Q: What chemical problem does this site pose?

A: The target, a putative HNH endonuclease, presents tyrosines on its strands and arginines on a nearby loop. A binder has to cover aromatic rings while accommodating their hydroxyls and the neighbouring positive charges. All structures and outcomes here are computed, not measured.

Q: The target sequence is: MPKQLLPHLEEIQRRYTYDPETGALCWRINQRRAKAGSPAGSVYSNGYLMVYVAGQPTLAHRVAWVLVTGEEPPDVIDHADRNPLNNAWTNLRASSMRLNQGNRTPTRGRKLPMGVREQGNKYAARMTQRGASIHLGTFGTIPEAEAAYRKAKAEYFC

The starting minibinder is: MISDDEFIELFSYLQENIAGEGGLYDKAKKKGYSNEEIVDAVLELFSEMMKENKPNKAHLDFLLDFFEDFLEKKGLPVDEAMDKLEKMVEEYLQ

This is the structural model for those sequences.
Amino acid sequence: MPKQLLPHLEEIQRRYTYDPETGALCWRINQRRAKAGSPAGSVYSNGYLMVYVAGQPTLAHRVAWVLVTGEEPPDVIDHADRNPLNNAWTNLRASSMRLNQGNRTPTRGRKLPMGVREQGNKYAARMTQRGASIHLGTFGTIPEAEAAYRKAKAEYFC
Amino acid sequence: MISDDEFIELFSYLQENIAGEGGLYDKAKKKGYSNEEIVDAVLELFSEMMKENKPNKAHLDFLLDFFEDFLEKKGLPVDEAMDKLEKMVEEYLQ
């Protein structure tokens, strides 16, 4: 998905409407594959609603955030009721990535192997255990960082 | 079947290799291919992509959106091409 949504706000506003009370994201215009007023987007296997923005699949709740605030969404938006299809404005909350980073795919960035995250133009390997984060090193490639994570994990549980 | 994350990477790759600099469209224009020949190449690429990657319905919805935008921007015959792409998707999903 696009790094930033504000550059595409005119496209978003042209294509979609958002109802903050219901969370409904709908088509604004008729297109070959879209009827104005009907629900927009497709649900991915992880349960999240995705819409088309700037030629990319984009999280619907991030589009809703931009439509309401006129500003870039935070790195992470949580659904308060844990239902990823409930995009009502009162259900969307800014969240800290720190609490989720050990066991979750990095949200809204590049998908990386478990224990690996981007750090500048390199990749950091980290292992979280019992609330403590252990830095395993910074590497030039994803395979190197992943190998460090796998080695440390195996040694820790041996 | 391709995962959602693998699809996002595949989708970016397809966009670059169809509409990007030096991709399918640019090569076809340099060779003097007709609009009909370009559409046929797109249809063939789409068919091969489905066989190799096994996208799900949500993935295919975004691919159809991309191809419609691409065809419109390039002045290609949108209705005819999209009818064929949508038929391929229907047959694939059955």

How do they meet?

A: Binder helices 1 and 4 lie against target Tyr44, Tyr52 and Pro57, while acidic residues on helices 4 and 5 pair with target Arg33 and Arg32. Each variant is built from and compared with the reference, the best design so far.

Q: What does F66I do in helix 4?

A: Predicted binding is about the same. Binder Phe66 only grazes target Tyr52, whereas isoleucine settles against Tyr52 and Gly55. Losses elsewhere, including the hydrogen bonds of binder Gln15, may offset that gain. The reference stays.

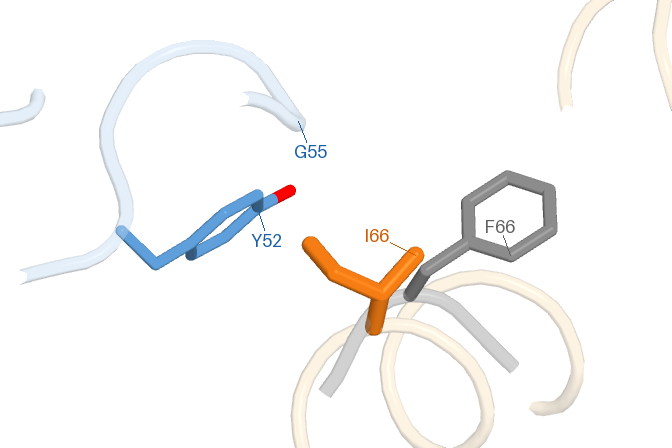
F66I, with the old side chain gray, the new one orange, and target Tyr52 and Gly55 blue. The close-ups each come from a single predicted structure, whose polar contacts are dashed; only those that persist from model to model count as bonds in the text.

Q: And D4N, in helix 1?

A: It is predicted to impair binding and is dropped. Binder Asp4 touches target Tyr44 and hydrogen-bonds to the side chain and backbone of Ser45. A neutral amide may accept those bonds less well, though the variant has no reliable pose to confirm this.

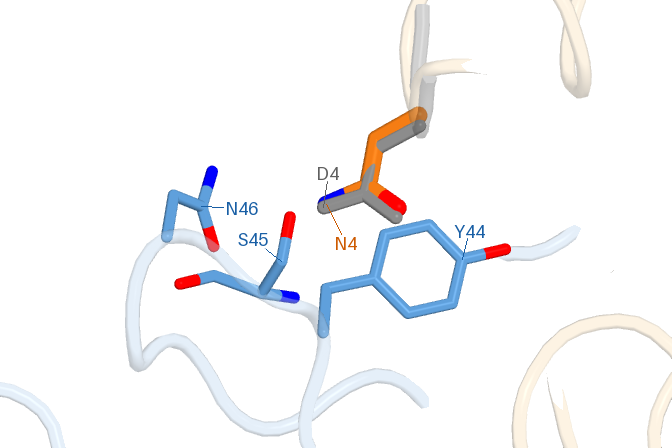
D4N laid onto the earlier pose, beside target Tyr44, Ser45 and Asn46.

Q: What about F62Y+E86D?

A: This variant is expected to be a weaker binder. In the reference, Phe62 nestles among target Tyr44, Met50, Val51, Tyr52 and Pro57, and binder Glu86 on helix 5 forms a salt bridge with target Arg32. The added hydroxyl or the shorter acid could be responsible, and the new placement is uncertain. Neither change is kept.

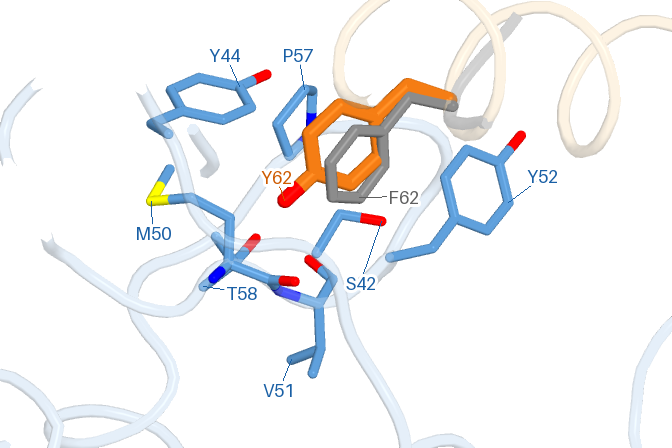
F62Y laid onto the earlier pose, among target residues including Tyr44, Met50, Tyr52 and Pro57.

Q: Does D5E matter?

A: It leaves predicted binding essentially unchanged and is not adopted. Neither acid at this helix 1 position keeps a steady contact with the target.

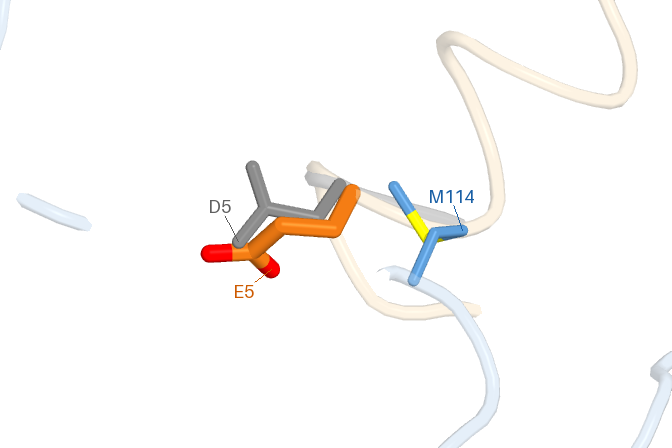
D5E near target Met114, with the old binder laid onto the new pose.

Q: And N56T, in a binder loop?

A: Binding is expected to stay level, so the reference holds. Neither side chain engages the target consistently, and a new contact between binder Phe11 and target Gln56 brings no evident benefit.

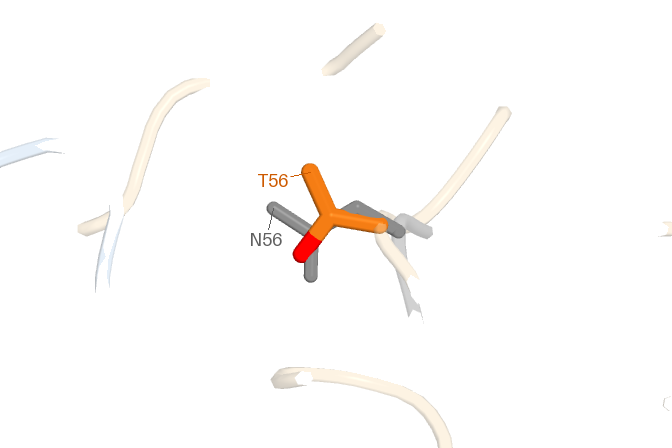
N56T, with no target residue close enough to draw.

Q: How does D65Y fare in helix 4?

A: It is predicted to improve binding and becomes the reference. Binder Asp65 forms a salt bridge with target Arg33 and touches Tyr52. Tyrosine gives up the charge pair but lies against both residues and target Trp27, while binder Asp69 gains a salt bridge to target Arg15. Broader packing and that new pair may outweigh the loss.

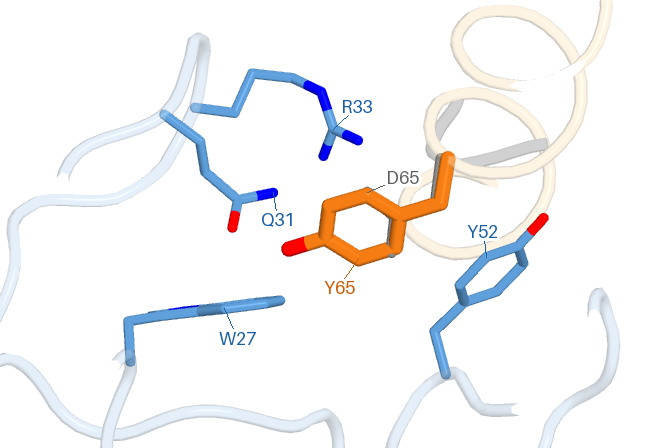
D65Y with target Trp27, Gln31, Arg33 and Tyr52.

Q: What does F66I do on this reference?

A: Here it is predicted to impair binding, and it is set aside. The binder shifts, Ile66 merely brushes target Tyr52, and binder Gln15 loses its hydrogen bond to target Gln56. The same change can evidently behave differently beside a new neighbour.

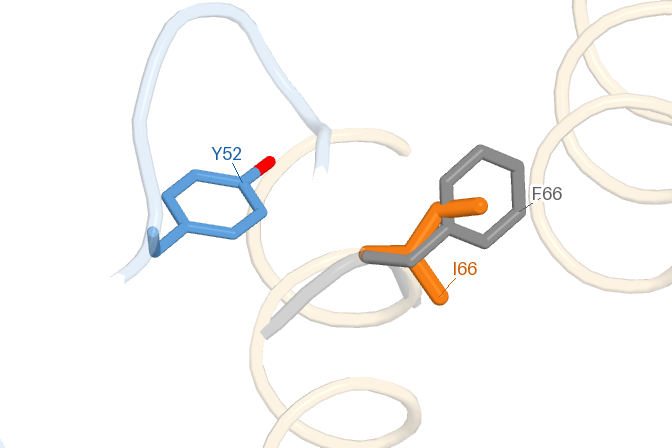
F66I near target Tyr52, with the old binder laid onto the new pose.

Q: What about Y65W?

A: No real difference in binding is predicted, so Tyr65 stays. Tryptophan keeps the contacts with target Trp27, Arg33 and Tyr52 and also reaches Gln31 and Ala34, but covering more surface brings no clear reward.

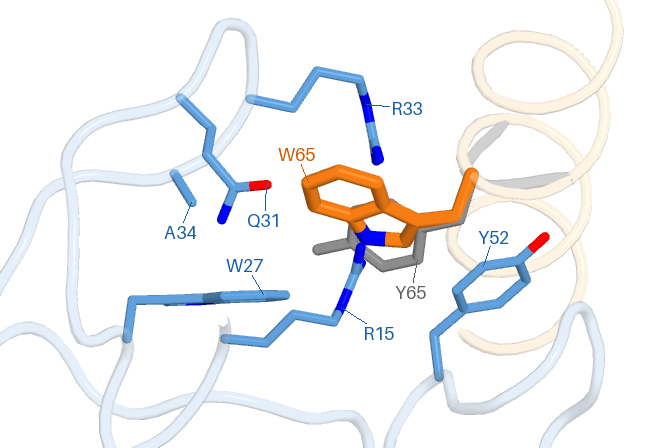
Y65W with target Trp27, Gln31, Arg33, Ala34 and Tyr52, the old binder laid onto the new pose.

Q: And A58T+D69L, both in helix 4?

A: The pair is expected to give a much weaker binder and is discarded. Binder Ala58 rests on target Tyr44, while binder Asp69 pairs with target Arg15 and hydrogen-bonds to Tyr52. Threonine might crowd the first site, and leucine cannot make the polar bonds at the second. No dependable pose emerges, and the two effects cannot be separated.

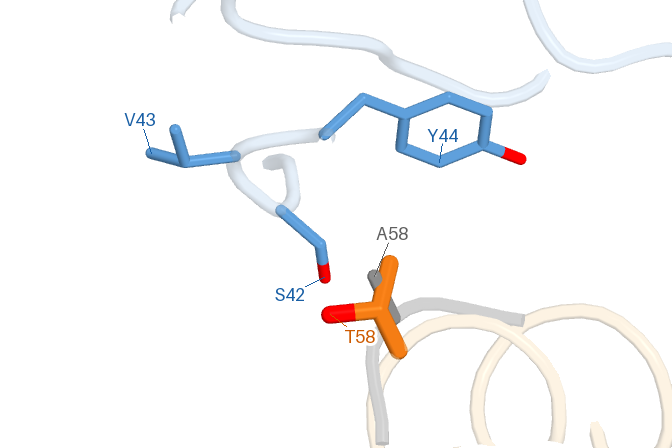
A58T with target Ser42, Val43 and Tyr44.

Q: What happens with F62V?

A: It is predicted to impair binding and is not kept. Binder Phe62 spans target Ser42, Tyr44, Met50, Val51, Tyr52 and Pro57, but valine reaches only Pro57. The binder shifts and picks up other contacts, apparently too little to replace the ring's packing.

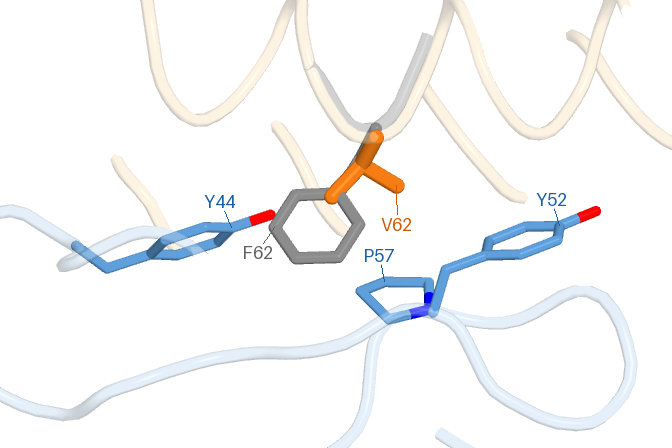
F62V with target Tyr44, Tyr52 and Pro57, the old binder laid onto the new pose.

Q: And F62Y alone?

A: A far weaker binder is expected, so the reference stands. Tyrosine adds only a hydroxyl, which may lack room or a bonding partner where the ring meets the target's strands. That remains an inference, since the variant cannot be placed with confidence.

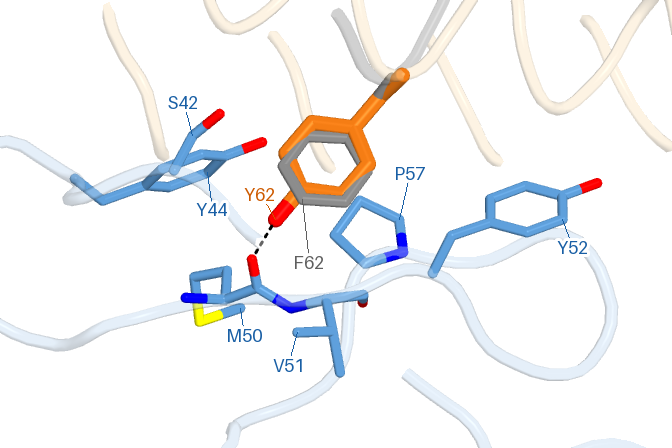
F62Y with target Ser42, Tyr44, Met50, Val51, Tyr52 and Pro57.

Q: What does M82D do in helix 5?

A: Predicted binding holds steady, and Met82 is retained. Aspartate preserves the contact with target Arg32 and adds a salt bridge, but binder Glu86 and Glu68 lose interactions with that arginine. The acids may simply be competing for one partner.

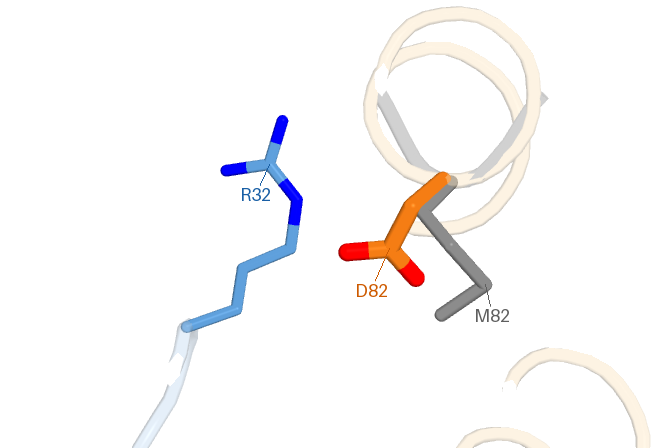
M82D at target Arg32, with the old binder laid onto the new pose.

Q: How about F66E?

A: It is predicted to impair binding severely and is dropped. Binder Phe66 only skims target Tyr52 and Gly55, so its contacts do not explain so large an effect, and the variant has no trustworthy pose. A charge may be poorly tolerated in this spot.

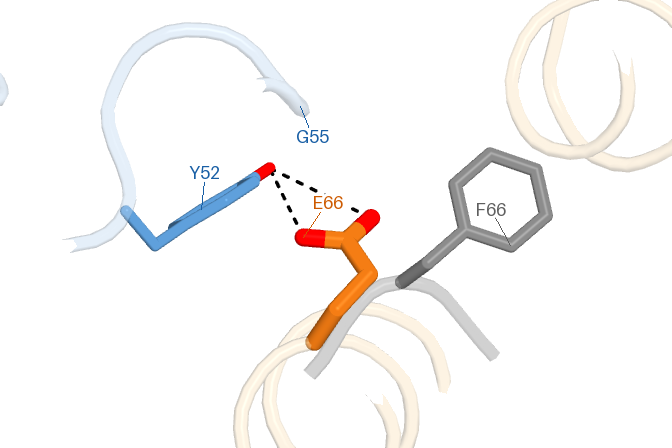
F66E beside target Tyr52 and Gly55.

Q: And D69W?

A: This is expected to be a much weaker binder and is not carried forward. Tryptophan removes the carboxylate that bonds to target Arg15 and Tyr52. Its bulk may also interfere, though its placement is unresolved.

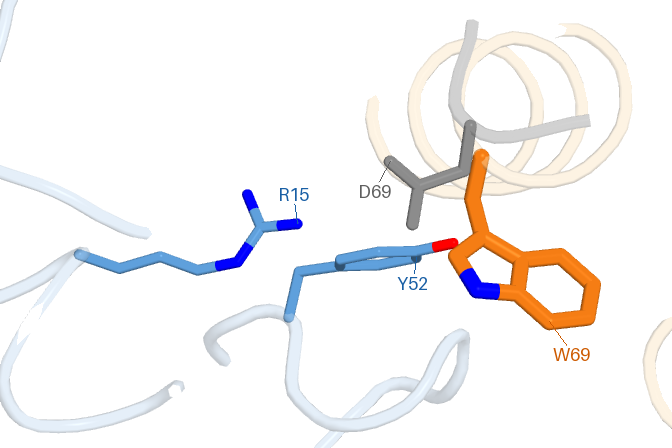
D69W beside target Arg15 and Tyr52.

Q: What about a smaller residue there, D69V?

A: It is predicted to impair binding, so Asp69 stays. Valine makes only glancing contact with target Arg15 and Tyr52. Since small and large nonpolar replacements both suffer, the lost polar bonds probably matter.

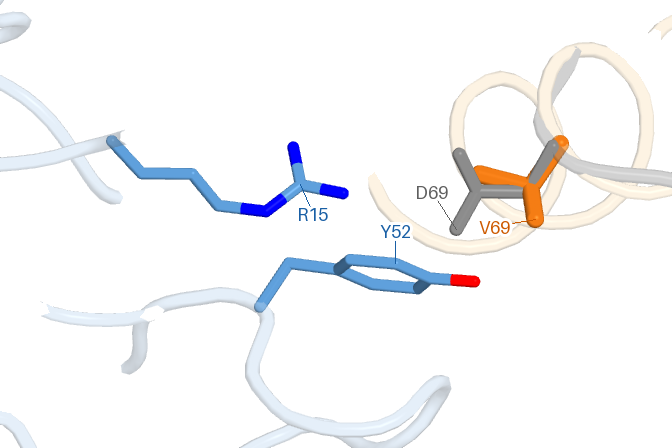
D69V beside target Arg15 and Tyr52.

Q: What does F62T do?

A: It is predicted to improve binding greatly and becomes the reference. Threonine sheds most of the ring's packing but still touches target Pro57 and hydrogen-bonds to Tyr44. Similarly shaped valine lacks that bond, which suggests the hydroxyl makes the difference; tyrosine's would sit much farther out. Binder Asp4 also gains a hydrogen bond to the backbone of target Asn46, and binder Ile8 meets target Pro57, although binder Asp69 loses its salt bridge.

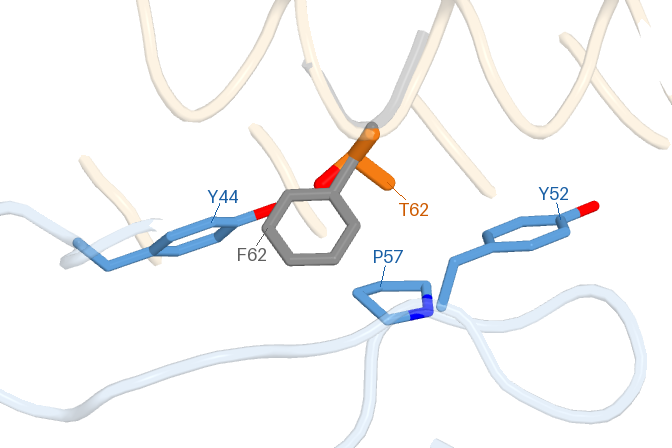
F62T with target Tyr44, Tyr52 and Pro57, the old binder laid onto the new pose.

Q: And N53E+D61K?

A: A weaker binder is expected, and neither change is kept. Binder Asp61 on helix 4 pairs with target Arg33 and hydrogen-bonds to Ser42, whereas lysine just brushes Ser42. Binder Glu53 on helix 3 grazes target Met114, Tyr149 and Lys153, where asparagine has no steady contact. Reversing a charge beside an arginine is a plausible cause, but the pose also moves and neither change is isolated.

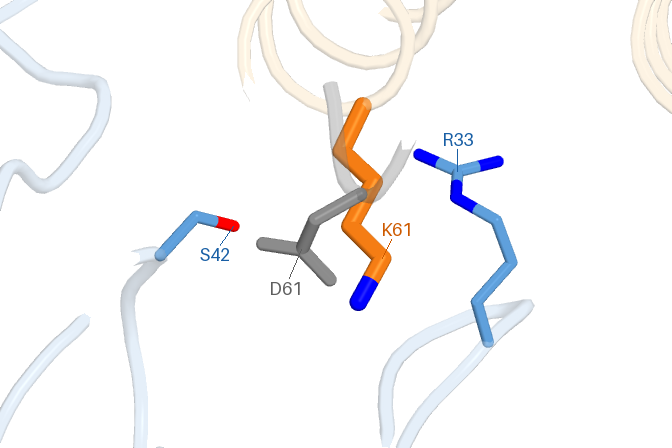
D61K with target Arg33 and Ser42.

Q: How does Q15N+Y65D fare?

A: It is expected to be a stronger binder and becomes the reference. On helix 1, Asn15 rests against target Gly55, giving up glutamine's hydrogen bonds to Gly55 and Gln56. Binder Asp65 regains the salt bridge to target Arg33 while touching Trp27 and Tyr52. In the shifted pose, binder Ser12 hydrogen-bonds to target Gln56, and binder Thr62 reaches target Tyr52. The credit belongs to the pair.

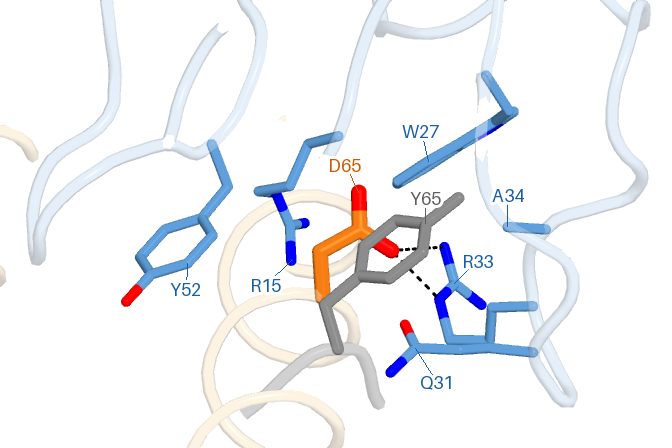
Y65D among target residues including Trp27, Arg33 and Tyr52.

Q: Which design is best overall?

A: That latest reference, expected to be a far stronger binder than the start, with a confidently modelled interface. Position 65 is aspartate again, so the net changes are Q15N+F62T.

Its sequence is: MISDDEFIELFSYLNENIAGEGGLYDKAKKKGYSNEEIVDAVLELFSEMMKENKPNKAHLDTLLDFFEDFLEKKGLPVDEAMDKLEKMVEEYLQ

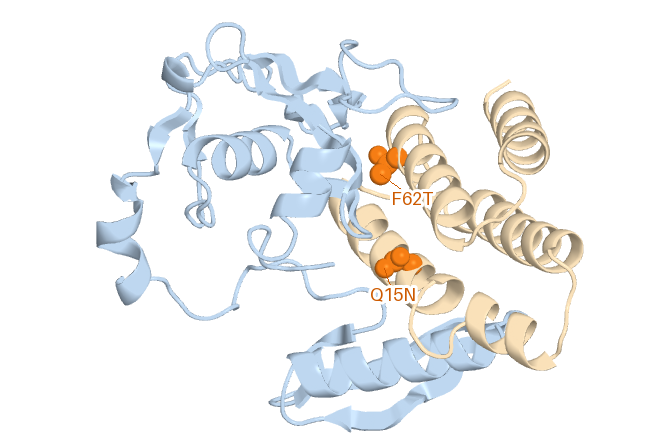
The final complex, with the target pale blue, the binder pale orange and side chains that differ from the start as orange spheres.

Q: What does this target want from a binder?

A: The predictions favor a small hydrogen-bonding side chain, threonine, at binder position 62 facing target Tyr44, with binder Ile8, Phe11 and Phe66 providing nonpolar cover around target Pro57 and Tyr52. They favor aspartate at binder position 4 for the target's Ser45 loop, at 69 for target Tyr52 and nearby arginines, and probably at 61 for target Arg33. Binder position 65 accepts an acid or an aromatic ring, depending on context, and the helix 5 acids seem to satisfy target Arg32 already. On the binder, the predictions argue against valine or tyrosine at 62, asparagine at 4, glutamate at 66 and nonpolar residues at 69.